Side-chain replacements in a nanobody modelled against a leucine-rich repeat protein

The nanobody covered a surface made of a short helix, a strand and the adjoining loops, where leucines lie among polar and charged residues. This surface belonged to the target, a leucine-rich repeat domain-containing protein from Rhabditida. All structures and changes in binding described here were computed, and none was measured in the laboratory.

Target sequence: MPFSCLPFFACNRQVDMLDRRQCNLQSIPHDIDRNARTLEEMYLDCNHIKDLDKPLFRCRKLKILSLSENEVIRLPSDIAHLTCLEELNLKGNGKYHD

Starting nanobody sequence: EVQLVESGGGLVQPGGSLRLSCAASGGTINSILTGWFRQAPGKEREFVAAIINGGRGTAYADSVKGRFTISADNSKNTAYLQMNSLKPEDTAVYYCAKLDSLGNFDWGQGTLVTVSS

Predicted complex (target, then binder):
């Protein structure tokens, strides 16, 4: 397992970046709720994520969401909760509608 | 390369309305996400509204729900943002954006909306 699959080290500071690339994830990691108020960048590339669910959309400060090489083919309307989003990388997620 | 050109911005009084247009050329306006972002002076760019999933859904920022309506006309290859009940805090440069097939955003040049008495 790559070292990036471990939780971020906490130091009594707000965490603004999450990296769980190549962690064999099937879904958005639900432990992100601990830092939902502060996360600005989330890197989830090279996993098996199919569905974007509620913990993700509580991350209101999120600017970068990278999901390349996953299995996401639809966006839920909850994507609107990510009002600060500047980059959404969905490269390599197969066909998302025609 | 797809080019997006916004139009319809201007000066309007509080409570007024504007309709923004985003015309696409060199490619289709259709996307998993085609929509509008805005940036006020000294603030970060923020999401406003989008047509998602190739037109099968819409998404709106909480600050604009009930006041703004996004739509598209595929025959004109154009997306629209109807903005009603405008407030001074809606003052911003409005950018049209769409995700391309690689998941990167294509951005327009922006159109200025000023809401002021």
């Amino acid at each position: 397992m790559p070292f990036s699959c471990l939780p971020f080290f906490a130091c009594n500071r707000q965490v603004d970046m999450l990296d769980r690339r190549q962690c064999n994830l099937q879904s958005i990691p639900h432990d992100i709720d601990r830092n939902a108020r502060t996360l600005e960048e989330m890197y989830l590339d090279c996993n098996h994520i199919k569905d974007l669910d509620k913990p993700l959309f509580r991350c209101r400060k999120l600017k970068i969401l990278s999901l390349s090489e996953n299995e996401v083919i639809r966006l839920p309307s909850d994507i609107a909760h990510l009002t600060c989003l500047e980059e959404l990388n969905l490269k390599g997620n197969g066909k998302y509608h025609d | 390369e797809v080019q997006l050109v916004e139009s319809g911005g201007g000066l309007v009084q509080p409570g007024g309305s504007l309709r923004l247009s985003c015309a696409a050329s060199g490619g289709t306006i259709n996307s998993i996400l085609t929509g509008w972002f805005r940036q006020a002076p000294g603030k970060e760019r923020e999401f406003v509204a989008a047509i998602i999933n190739g037109g099968r859904g819409t998404a709106y920022a909480d600050s604009v729900k009930g006041r703004f309506t996004i739509s598209a006309d595929n025959s004109k290859n154009t997306a629209y943002l109807q903005m009603n009940s405008l407030k001074p805090e809606d003052t911003a440069v409005y950018y049209c954006a769409k995700l391309d097939s690689l998941g990167n955003f294509d951005w327009g040049q922006g159109t200025l909306v000023t809401v002021s008495s």

Residues were numbered sequentially along each chain, without an antibody numbering scheme. Each design was made from, and compared with, the best sequence up to that point, called the parent sequence.

In the starting model, binder I32 and L33 of CDR1 lay against target L75, and I32 also reached target H97. In CDR2, N53 hydrogen-bonded to the backbone of target L75, I52 rested on target S77, and A59 on target S77 and A80. Framework F47 contacted target A80 and T83, forming a backbone hydrogen bond with the latter, while framework E44 made a salt bridge with target K63. In CDR3, L99 met target L88 and F105 met target E86.

The first design carried N104P in CDR3. Next to the parent sequence, this variant was predicted to bind about equally well. Binder N104 had no steady contact with the target, and proline only grazed target strand residues E87 and L88. The loop apparently accommodated the more restricted backbone without benefiting from it, and the replacement was not kept.

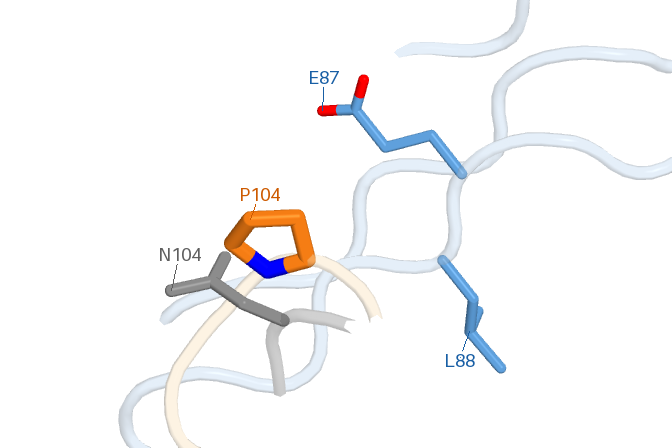
N104P is shown beside target E87 and L88, with the old side chain in gray, the new one in orange and target residues in blue. Each close-up shows one of several predicted models, with close polar atoms joined by dashes; the text follows the consensus of the predictions, so the two can differ.

Bearing the S101I replacement in CDR3, the binder was predicted to bind more strongly. Serine had made no lasting contact, whereas isoleucine lightly touched target K91. A nonpolar group can rest against the hydrocarbon part of a lysine, but so faint a contact did not fully explain the gain. This design became the parent sequence.

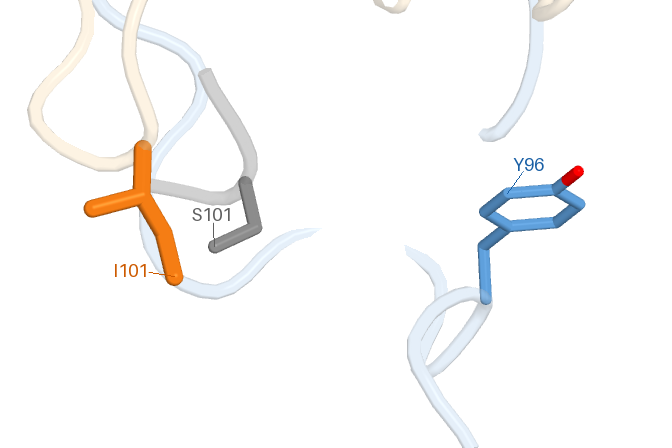
S101I is shown with target Y96.

Against the new parent sequence, I101Q was predicted to yield a poorer binder. Isoleucine had brushed target K91, but the glutamine variant could not be placed reliably on the target, so its contacts offered no explanation. I101 was retained.

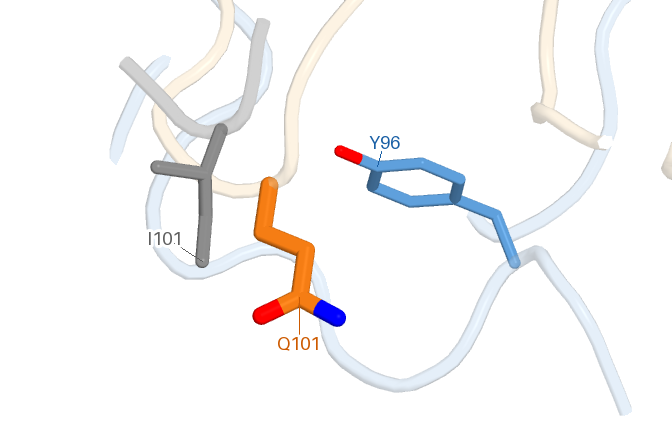
I101Q is shown with target Y96.

The G103M variant, also in CDR3, was predicted to bind worse than the parent sequence. Binder G103 had formed a backbone-to-backbone hydrogen bond with target L88, and with methionine no dependable binding orientation emerged. Glycine needs little room and adopts backbone angles unfavorable to other residues, and either property may have mattered here. The replacement was discarded.

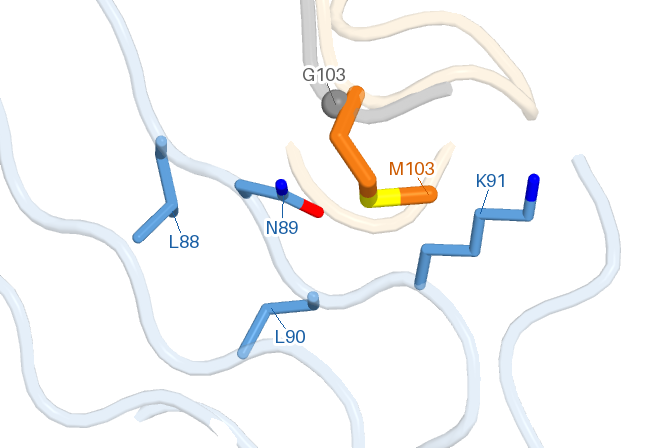
G103M is shown with target L88, N89, L90 and K91.

With I101Q/L102S/N104P, the binder was expected to hold the target more strongly. Previously, binder I101 had only skimmed target K91, L102 target N89 and K91, and N104 target E87. Now Q101 formed a backbone hydrogen bond with target L90, S102 sat against target N89, and P104 against target E87. Binder F105 also gained contact with target L85 and a backbone hydrogen bond with target E86, although binder L33 lost its packing against target L75.

CDR3 thus appeared to settle along the target strand, perhaps helped by a smaller polar residue beside the target asparagine and by the stiffness of proline. I101Q alone had been unfavorable and N104P alone neutral, while L102S was never tried separately, so the gain could be assigned only to the combination. All three were carried forward.

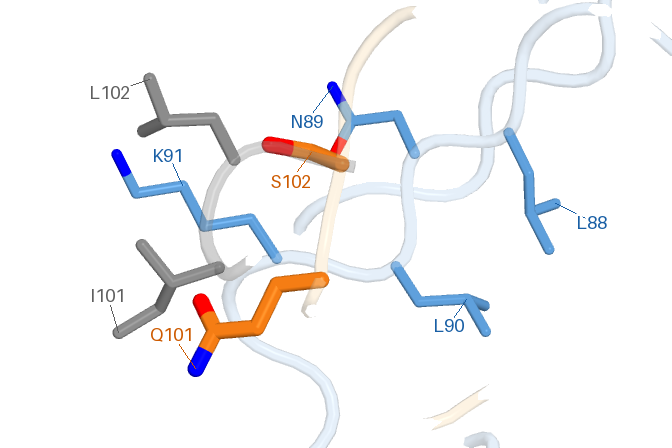
The I101Q and L102S replacements are shown with target L88, N89, L90 and K91.

Relative to this parent sequence, T58I in CDR2 was predicted to weaken binding. Threonine and isoleucine both made only glancing contact with target S77, so the contacts did not account for the decline. A hydroxyl may simply have suited this peripheral position better than added hydrocarbon. T58 was retained.

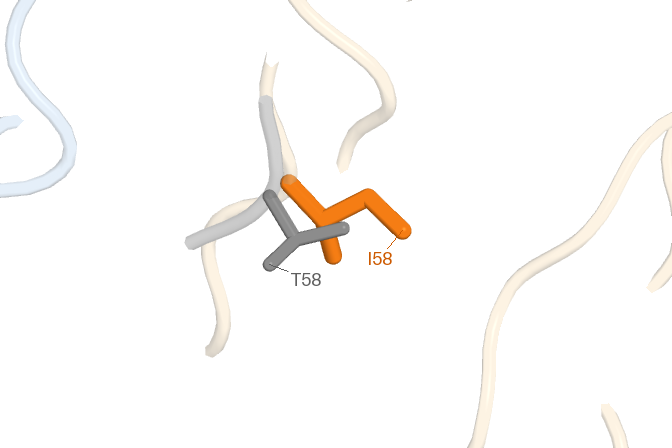
T58I is shown, with no target residue close enough to be drawn.

The G103S variant was predicted to bind far worse than the parent sequence. The binder shifted on the target, and serine made no steady contact in place of glycine's backbone bond to target L88. Also lost were the bond from binder Q101 to target L90 and the packing of binder S102 on target N89 and binder I52 on target L75. Together with G103M, this suggested that even a small side chain disturbed the fit of the loop. Glycine was kept.

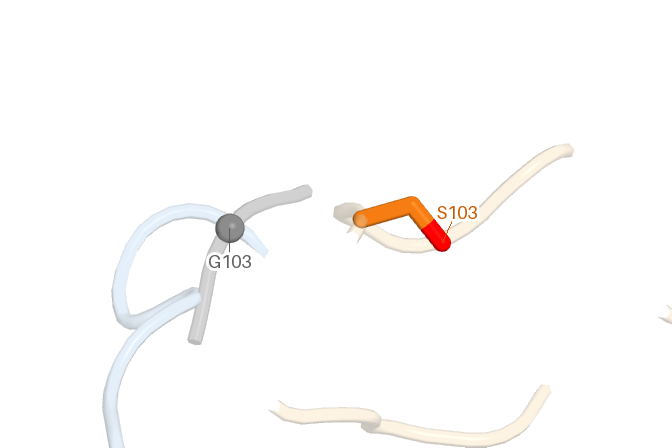
G103S is shown with the old binder laid onto the new pose and no target residue near enough to be drawn.

Bearing I52S in CDR2, the binder was predicted to bind much less strongly. Binder I52 had lain against target L75, and the serine variant had no reliable placement. Exchanging a branched hydrocarbon for a short polar group probably removed an important hydrophobic contact. The parent sequence was unchanged.

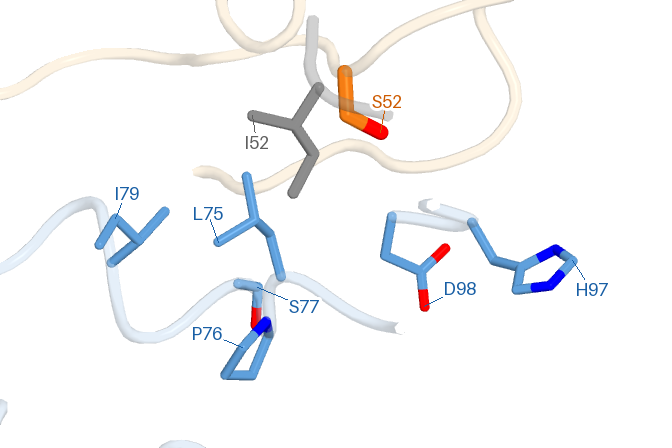
I52S is shown with target L75, P76, S77 and I79.

Against the parent sequence, I52T/N53D/G103S was predicted to make a far poorer binder. In the parent, binder I52 contacted target L75, N53 contacted target R74 and L75 and hydrogen-bonded to the L75 backbone, and G103 bonded to target L88. The variant gave no trustworthy complex. G103S had been very damaging alone, so the effects of the CDR2 replacements could not be read, and none was kept.

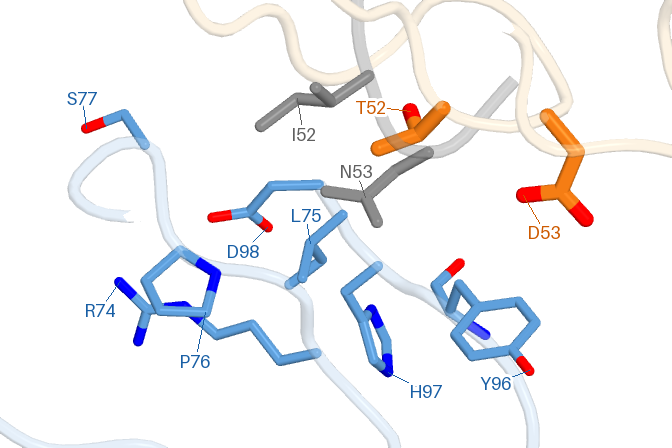
The I52T and N53D replacements are shown with target R74, L75, P76 and S77.

The CDR3 variant S102V/P104E/F105D was predicted to bind far worse. The original residues had lined target N89, E87 and L85/E86, respectively, and the variant could not be positioned with confidence. Placing acidic side chains near target E86 and E87 may have caused repulsion, but the proline and aromatic rings were removed at the same time. The design was set aside.

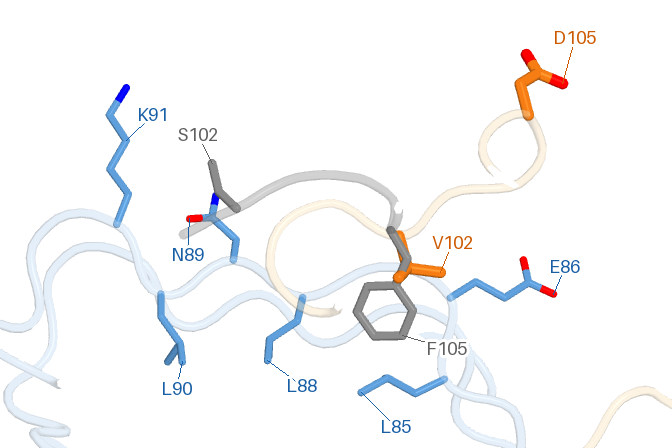
The S102V and F105D replacements are shown near target L85, E86, L88 and N89, with the variant laid onto the earlier design's pose.

With I32P/T34V in CDR1 and P104D in CDR3, predicted binding was much weaker. Binder I32 had packed against target L75, L90 and Y96, and P104 against target E87, while T34 had no regular partner. No convincing complex was obtained. Lost hydrophobic packing, a distorted CDR1 or an acid facing target E87 could each have contributed, and the replacements were dropped.

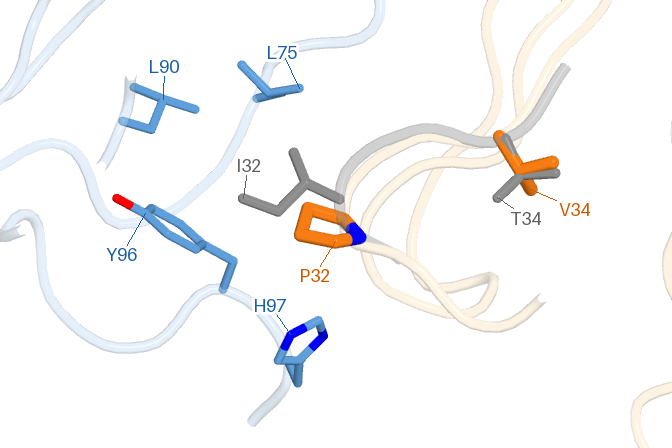
The I32P and T34V replacements are shown near target L75, L90, Y96 and H97, with the variant laid onto the earlier design's pose.

I52L/N53S/P104R was predicted to leave the binder far poorer than the parent sequence. It altered the CDR2 residues bearing on target R74 and L75 and the proline against target E87, and the resulting orientation was uncertain. Keeping position 52 hydrophobic and offering a positive charge to target E87 did not suffice in this combination, though no single replacement could be blamed. None was carried forward.

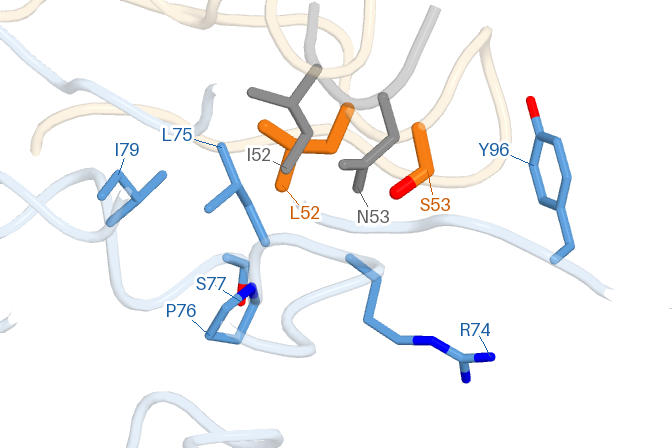
The I52L and N53S replacements are shown with target R74, L75, P76 and S77.

Next to the parent sequence, the CDR3 variant L99V was predicted to bind far better. Valine preserved leucine's contact with target L88, while binder F105 gained contact with target E87 and framework W107 with target E86. The shorter side chain, which also favors an extended backbone, may have let the neighboring residues approach the strand more closely. This design became the parent sequence.

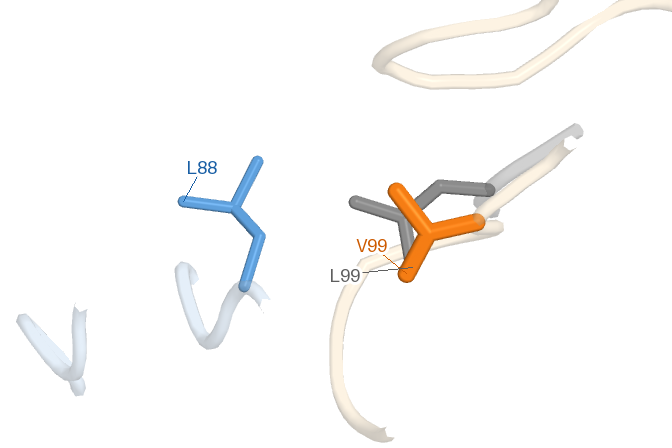
L99V is shown with target L88.

Bearing Q101N, the binder was predicted to bind with roughly unchanged strength. Both residues made the same backbone hydrogen bond with target L90, which plausibly explained why shortening the amide side chain mattered little. Q101 was retained.

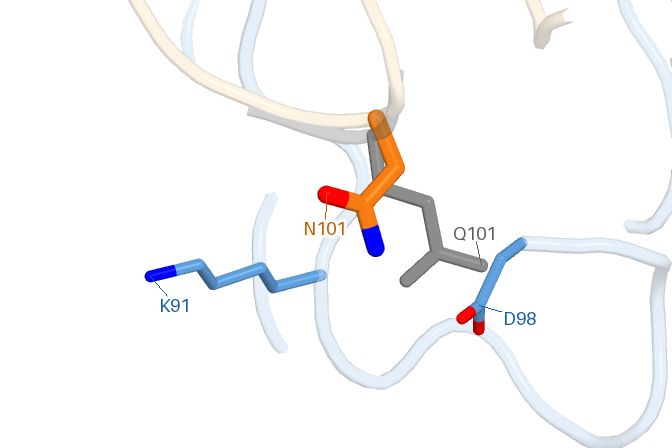
Q101N is shown with target K91 and D98.

Against the parent sequence, L33M/Q101D/F105I was predicted to give a much poorer binder. Binder M33, like leucine, scarcely reached target I79, and D101 kept the backbone bond to target L90 while adding another to target K91. Binder I105 held its contact and backbone bond with target E86 but lacked phenylalanine's packing against target L85 and E87. Framework R45 lost a salt bridge to target E86, and W107 lost contact with the same residue. Removal of the broad aromatic ring was a plausible cause, but was not tested alone. The design was not kept.

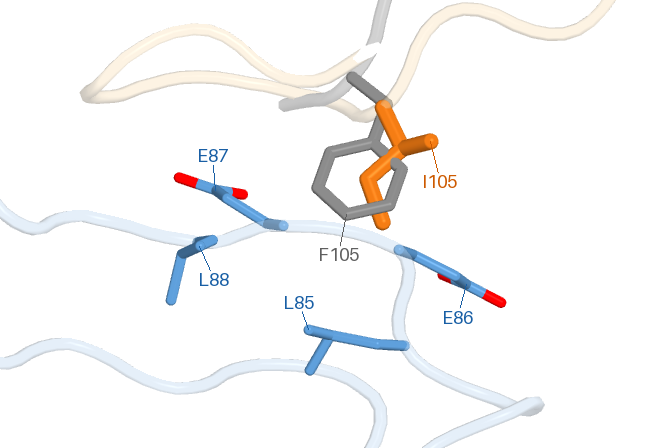
The F105I replacement is shown with target L85, E86, E87 and L88.

The CDR1 variant I32Y was predicted to bind worse than the parent sequence. Isoleucine had contacted target L75 and L90, whereas tyrosine contacted target L90 and Y96, and the salt bridge between binder R45 and target E86 disappeared. The larger ring seemed to fit the leucine pair less well and may have nudged the binder. I32 was retained.

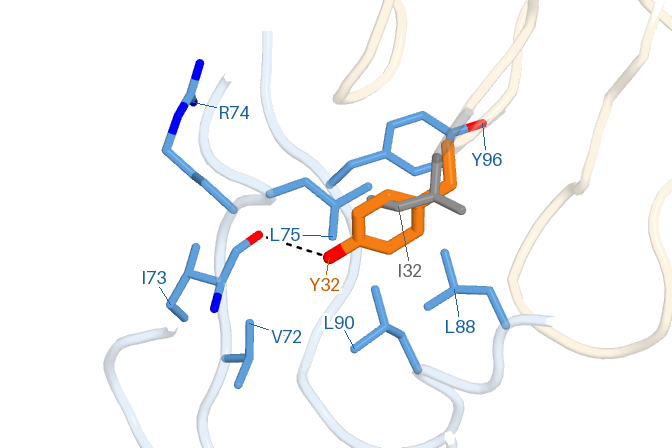
I32Y is shown with target L75, L88, L90 and Y96.

The best design overall carried L99V/S101Q/L102S/N104P relative to the start. It was predicted to bind far better than the starting nanobody, with a confidently modelled interface.

Final nanobody sequence: EVQLVESGGGLVQPGGSLRLSCAASGGTINSILTGWFRQAPGKEREFVAAIINGGRGTAYADSVKGRFTISADNSKNTAYLQMNSLKPEDTAVYYCAKVDQSGPFDWGQGTLVTVSS

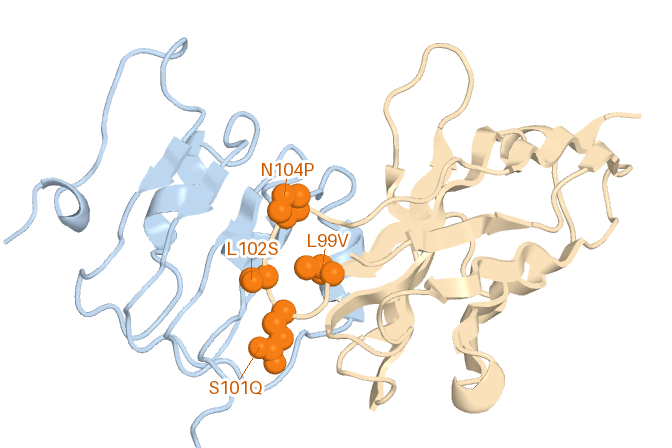
The whole final complex is shown with the target in pale blue, the binder in pale orange and side chains that differ from the start as orange spheres.

The predictions favored a CDR3 lying closely along target L85 to L90, with backbone hydrogen bonds from binder positions 101, 103 and 105. The clearest preferences there were glycine at 103 and valine over leucine at 99, facing target L88. Either glutamine or asparagine served at 101 when accompanied by S102 and P104, and the best design kept aromatic F105 across target L85 to E87. Around target L75 and L90, the predictions favored the branched hydrophobic side chains of binder I32 and I52. Binder N53 at target R74 and L75, F47 and A59 at the target helix, and R45 and W107 at target E86 completed the interface, although none was varied alone.

The predictions argued against adding a side chain at binder position 103, serine at 52, tyrosine at 32 and isoleucine at 58. Designs with charged residues at 104 or 105 also fared poorly, but always contained other replacements, so that caution was less certain.